The binder covers a mixed surface on the primosomal protein N' 3' DNA-binding domain-containing protein of Ruthenibacterium lactatiformans: a helix rich in methionine and alanine, together with the strands and loops beside it.

Target sequence: MTNVVLVRHEADYGFGNYLFETPVDLKKGQRVRVKTRRGESDAIVMHDSAKVDENALAMMVTACHASLPLAPVISVYSFIPVGRGVKNM

Starting binder, a nanobody of 122 residues: EVQLVESGGGLVQPGRSLTLSCAASGFTFGTNLMGWYRQAPGKQRELVALILDRITTYADSVKGRFTISRDNAKNSIYLQMNSLRPEDTALYYCAKFVVPDDAEPGQVDLYWGQGTQVTVSS

The predicted pose of the binder on its target:
């Protein structure tokens, strides 16, 4: 089972949402830090995370032209609201 | 703008069947991945089934009882739910993954309908 989550990067200029793998369950609205090929980024969880099997993961990755393995969520901010800047980049 | 309209929910006794429908409309590109999620009171929304072309997958809790299908001519998906149990009581959402025009690899939007209530009770 892979725990997948859709996030929106906070620094995007009209960029959309992207699939990530998460080691912990996440809920819509949580602020996270993710690791990408280009470095780390702050992001907002757009939908609750979901555990999916290999077939569901393959279908999702194929549909959006992503690559396996999915890049990871690497930390979760506390309950501190957007705008505190604790891990702003 | 993508719009999803679910129908077919209702109150049924355990062991009975229902068929949910989801009609999709609006502007779409690139991908044909759709599915069903459900959310019971006080619980997180969970994946029930996905369909991409003819490939399907199901959550373990519904395998052998539920069947997802697609009618491309009607731009619709369906969920046939057999042998319903009280644990299947939930708000069922149709979902569509949409790859925007000029999307980067891995970029995807996720759209939901308003949901259709399924209640399984004596």
């Amino acid at each position: 089972m892979t725990n997948v989550v859709l996030v929106r990067h906070e620094a995007d200029y009209g960029f959309g949402n992207y699939l990530f793998e998460t080691p912990v369950d996440l809920k819509k609205g949580q602020r996270v830090r993710v690791k990408t090929r280009r470095g780390e980024s702050d992001a907002i969880v757009m939908h609750d995370s979901a555990k999916v099997d290999e077939n569901a993961l393959a279908m999702m990755v194929t549909a959006c032209h992503a690559s396996l393995p999915l890049a990871p969520v690497i930390s979760v901010y506390s309950f501190i609201p957007v705008g505190r800047g604790v891990k702003n980049m | 703008e993508v719009q999803l309209v679910e129908s077919g929910g209702g109150l049924v006794q355990p062991g009975r069947s229902l068929t949910l429908s989801c009609a999709a409309s609006g502007f779409t590109f690139g991908t044909n991945l759709m599915g069903w999620y459900r959310q019971a009171p006080g619980k997180q929304r969970e994946l029930v089934a996905l369909i991409l072309d003819r490939i399907t997958t199901y959550a373990d809790s519904v395998k052998g009882r539920f069947t997802i299908s697609r009618d491309n001519a009607k731009n619709s998906i369906y969920l046939q739910m057999n042998s319903l149990r009280p644990e299947d009581t939930a708000l069922y959402y149709c979902a569509k993954f949409v790859v925007p025009d000029d999307a980067e690899p891995g970029q995807v939007d996720l759209y939901w309908g308003q949901g259709t209530q399924v209640t399984v009770s004596s």

All structures and binding outcomes here are computed predictions, and none is measured in an assay. Numbering is sequential along each chain and follows no antibody scheme.

Initially, the binder's CDR1 and CDR2 loops rest on the helix around target M59, M60 and A63, while CDR3 forms backbone hydrogen bonds with target N17 and C64. Each design is compared with the parent sequence, the best one so far.

## Design 1: I55A

The I55A variant is predicted to bind more avidly than the parent sequence. In CDR2, isoleucine lies against target M59, which alanine only grazes, and framework Q44 gains contact with target D25. The smaller side chain may let the binder settle more favorably. I55A is carried forward.

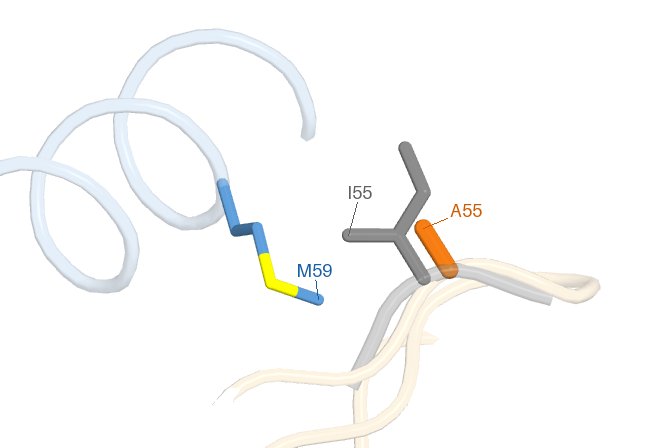
I55A beside target M59, with the old side chain gray, the new one orange and target residues blue. The close-ups each come from a single predicted structure, whose polar contacts are dashed; the discussion ignores those that don't recur across predictions.

## Design 2: P105S+L110Y

With P105S+L110Y, the modelled complex is much less stable. In CDR3, serine adds a hydrogen bond to the backbone of target H65. Tyrosine reaches target L6, N17 and M46 but gives up leucine's packing and backbone hydrogen bond with target H47. The new contacts apparently fail to compensate, although neither substitution is isolated.

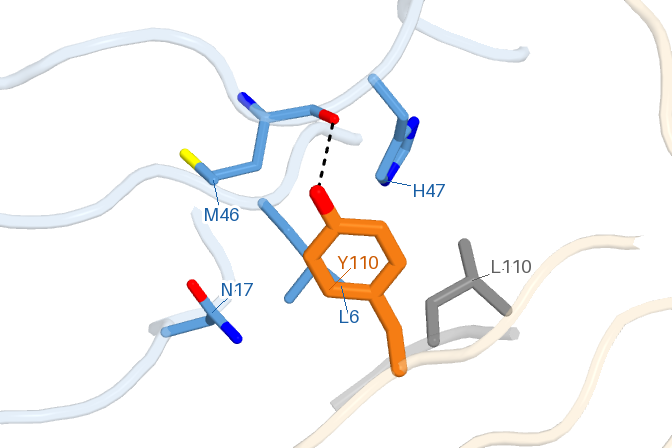
L110Y with target L6, N17, M46 and H47.

## Design 3: G106V

Under G106V, the predicted interface becomes much weaker. The backbone hydrogen bond at this CDR3 position moves from target C64 to G16, and binder D109, L110 and W112 lose their hydrogen bonds to the target. Glycine probably permits a close approach or backbone shape that branched valine cannot match.

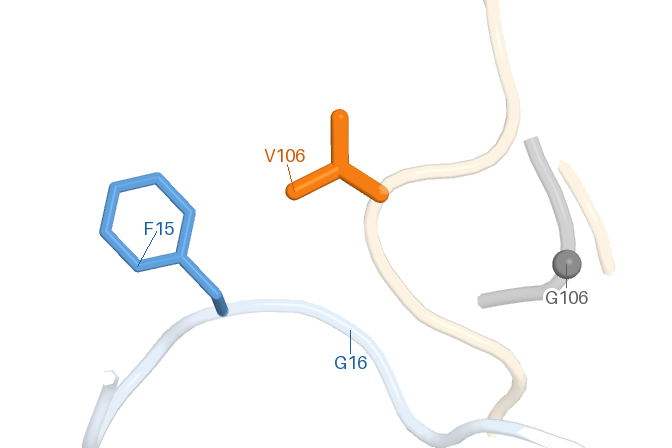
G106V with target F15 and G16, the old binder overlaid on the new pose.

## Design 4: A55V+F97V

Introducing A55V+F97V brings a large decline in predicted binding. Binder V55 restores packing against target M59, while V97 loses phenylalanine's contact with target M60. The backbone hydrogen bond from binder L110 to target H47 also disappears. Renewed bulk at position 55 may contribute, but either substitution could be responsible.

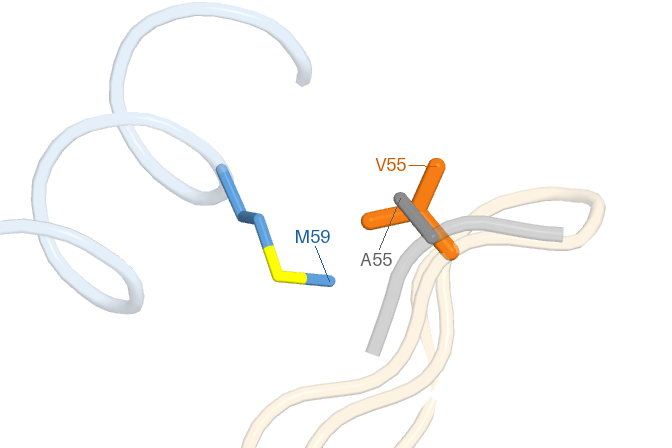
A55V beside target M59.

## Design 5: I51W+P105H

The I51W+P105H variant is expected to bind far less avidly than the parent sequence. Binder I51 only brushes target M59, and P105 skims target Y18, C64 and H65. Both replacements are bulkier, but the variant cannot be placed reliably on the target, so contacts offer no explanation.

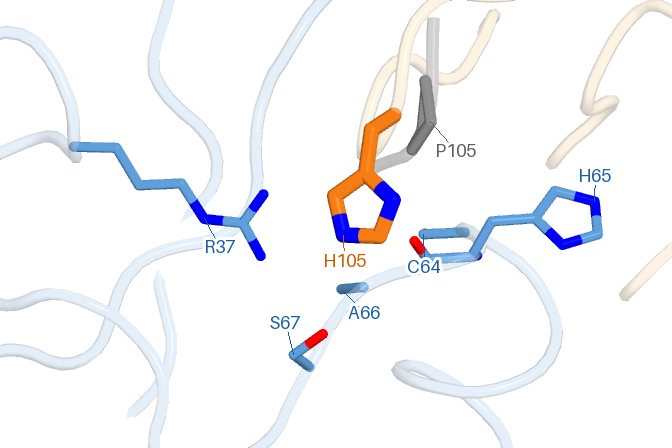
P105H with target R37, C64, H65, A66 and S67.

## Design 6: L33R

If the binder acquires L33R, the computed complex is far less stable. This CDR1 leucine nestles among target M59, M60 and A63, whereas arginine only grazes target T62 and A63. Binder T31, L50 and T57 also lose helix contacts. A charged side chain appears poorly suited to this nonpolar patch.

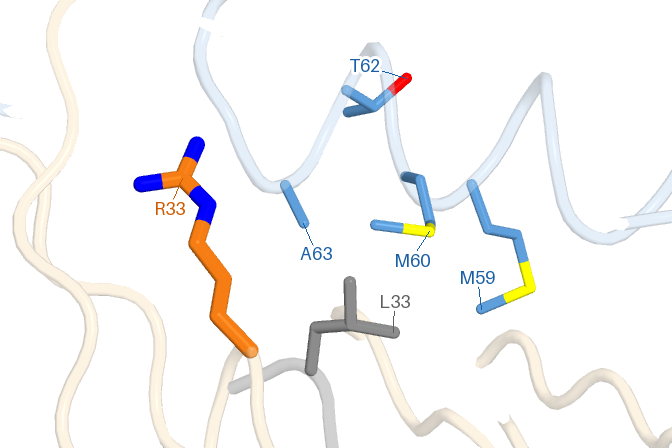
L33R with target M59, M60, T62 and A63.

## Design 7: T31I

Under T31I, the modelled interface becomes weaker. Threonine and isoleucine at this CDR1 position both lie against target A63, so the contacts do not explain the decline. Added hydrophobicity brings no benefit here.

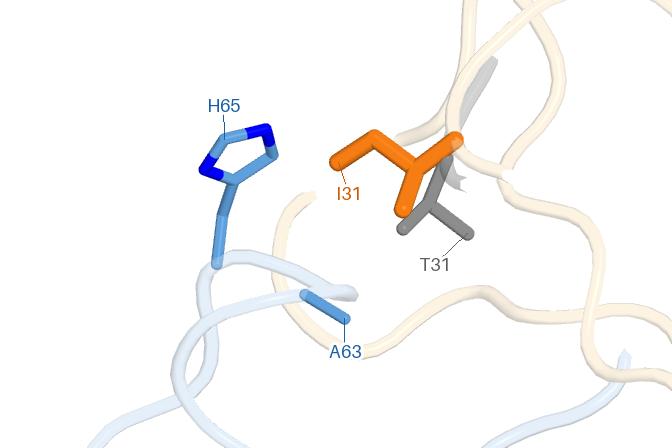
T31I with target A63 and H65.

## Design 8: I51Y+Y58H

Introducing I51Y+Y58H gives no clear shift in predicted binding. In CDR2, position 51 loses its faint contact with target M59, and position 58 remains marginally in touch with target D53. Both seem peripheral, which may explain their tolerance. The parent sequence is retained.

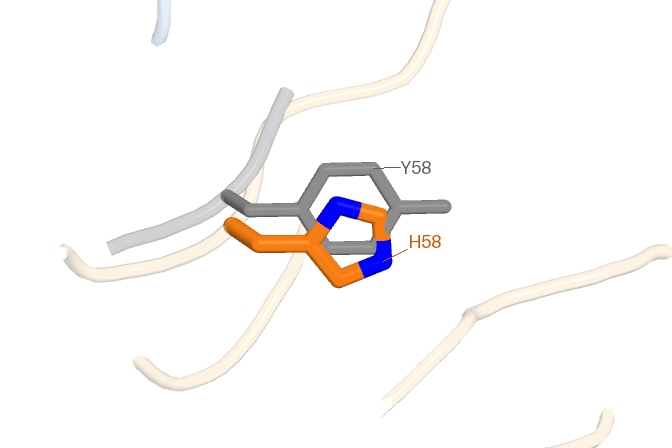
Y58H, with no target residue near enough to be drawn.

## Design 9: L50N

The L50N variant is predicted to bind about as well as the parent sequence. Asparagine loosens CDR2 packing against target A56, M59 and M60. Meanwhile, framework Q44 and R45 gain hydrogen bonds to target N3 and K51, respectively, perhaps offsetting the loss. L50N is not kept.

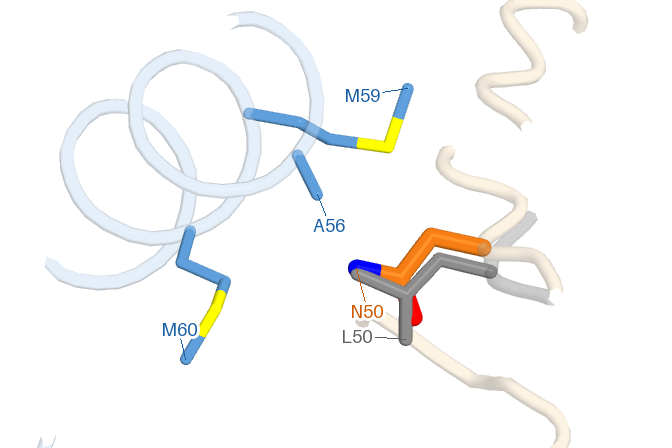
L50N with target A56, M59 and M60.

## Design 10: V99F+V108P

With V99F+V108P, the complex is expected to be much less stable. Both CDR3 valines contact target C64, and V108 pairs with the backbone of target N17. No reliable binding geometry emerges for the variant. Proline lacks an amide hydrogen and could disrupt that pairing, while phenylalanine could crowd the helix.

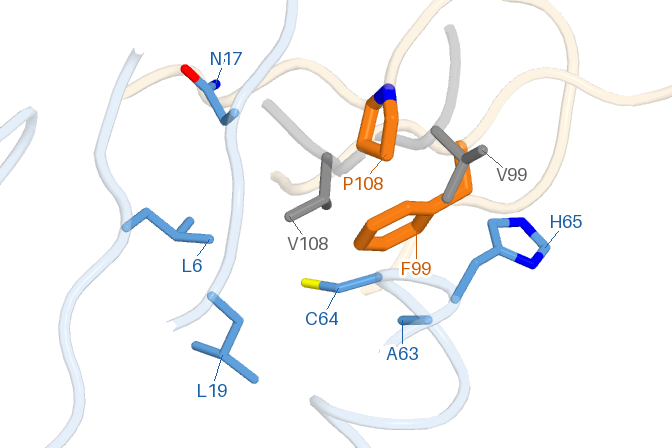
V99F+V108P with target L6, N17, L19, A63, C64 and H65.

## Design 11: F29S+V108L

Under F29S+V108L, the predicted interface becomes stronger. Binder position 29 makes no lasting target contact in either form. Leucine at 108 preserves the backbone bond to target N17 and packing against target C64. Nearby, binder G106 gains a backbone bond with target L19, and L110 meets target L6, suggesting a better seated CDR3. Both substitutions join the parent sequence.

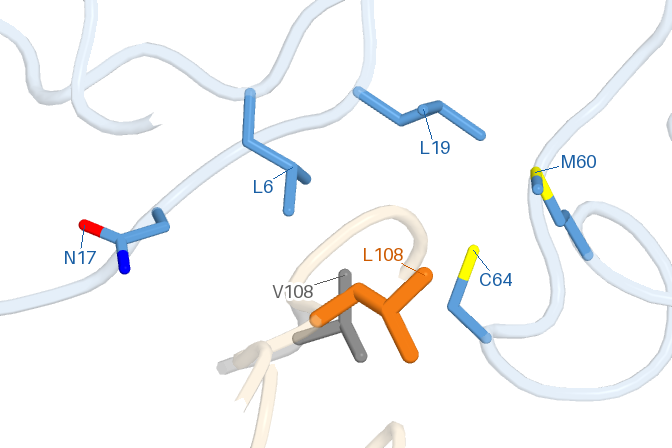
V108L with target L6, N17, L19, M60 and C64.

## Design 12: L52N

Introducing L52N leaves computed binding essentially unchanged. This CDR2 leucine touches target M59 and T62, while asparagine keeps only M59. Contact with target T62 therefore seems dispensable. The substitution is not carried forward.

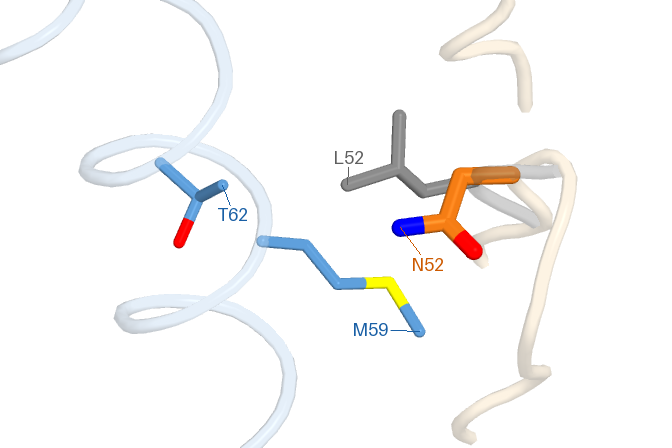
L52N with target M59 and T62.

## Design 13: P100D+Q107E

The P100D+Q107E variant is expected to bind less avidly than the parent sequence. Binder position 100 has no persistent target contact before or after, and E107 retains glutamine's hydrogen bond to target Y18. The contacts leave the decline unexplained; added negative charge or loss of proline's rigidity may be responsible.

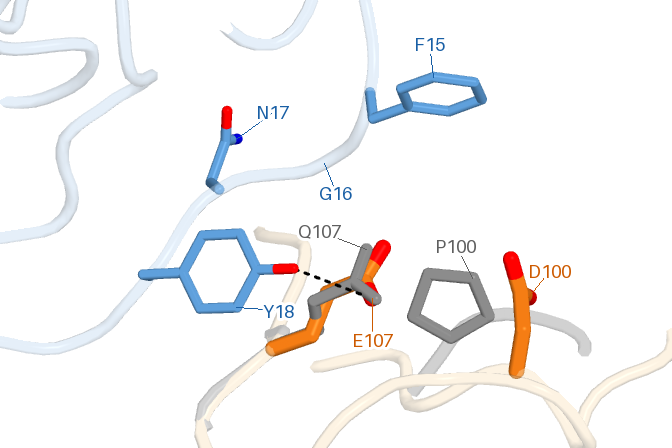
P100D+Q107E with target F15, G16, N17 and Y18.

## Design 14: L108V

If the binder acquires L108V, the modelled complex is less stable. Valine still pairs with target N17 and contacts target C64, even adding target L19, so no lost contact accounts for the result. Because binder S29 remains, this reversal isolates a preference for leucine, which stays in the parent sequence.

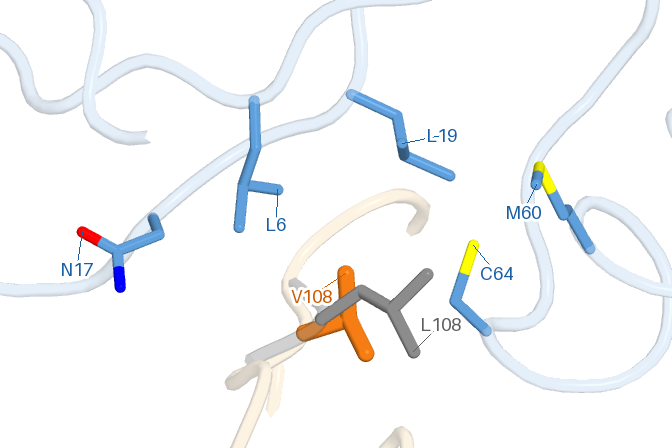
L108V with target L6, N17, L19, M60 and C64.

## Design 15: T57V+F97H

Under T57V+F97H, the computed interface becomes stronger. Valine keeps threonine's CDR2 contacts with target N55, A56 and M59, replacing a hydroxyl with a methyl that may better suit this largely nonpolar surface. Histidine loosens CDR3 contact with target M60, while framework Y37 gains contact with target A50 and Q44 bonds to target N3 and S49. Neither substitution can be credited alone, and both are kept.

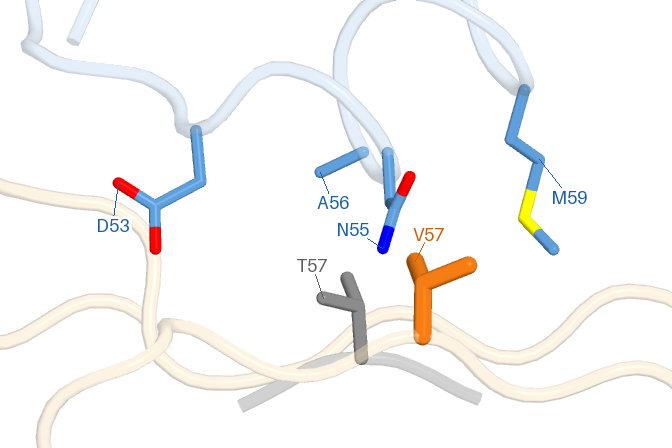
T57V with target D53, N55, A56 and M59.

## Design 16: D109Q+L110Y

Introducing D109Q+L110Y produces a steep decline in predicted binding. Binder position 109 scarcely reaches target N17 in either form. Tyrosine retains leucine's packing against target L6 and H47 but loses the backbone hydrogen bond to H47. The same loss in design 2 implicates tyrosine, although it is never tested alone.

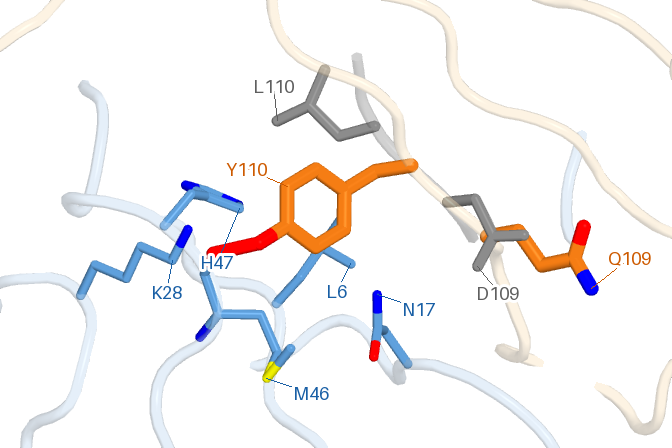
D109Q+L110Y with target L6, N17, K28, M46 and H47.

## Final design and target preferences

The best sequence is design 15, carrying F29S+I55A+T57V+F97H+V108L. It is predicted to bind far better than the starting nanobody, with a confidently modelled interface.

Final sequence: EVQLVESGGGLVQPGRSLTLSCAASGFTSGTNLMGWYRQAPGKQRELVALILDRATVYADSVKGRFTISRDNAKNSIYLQMNSLRPEDTALYYCAKHVVPDDAEPGQLDLYWGQGTQVTVSS

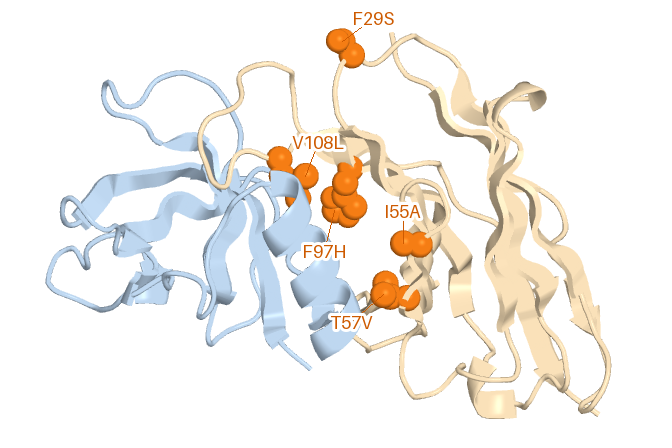
The final complex, with the target pale blue, the binder pale orange and side chains that differ from the start as orange spheres.

The predictions favor a CDR3 held by its backbone: binder G106 bonds with target L19 and C64, L108 with target N17, and L110 with target H47. Glycine suits position 106, and leucine suits 108 and 110. Against the target helix, they favor nonpolar binder L33 and small A55, with V57 supported only in combination with H97. Framework Q44, R45 and L47 extend the interface around target S49 to V52, while binder positions 50 and 52 each tolerate asparagine.

The predictions disfavor arginine at binder position 33, valine at 106 and, less severely, isoleucine at 31. Tyrosine at 110, proline at 108, replacement of P105 and extra acidic residues in CDR3 also look unfavorable, although that evidence comes only from paired substitutions.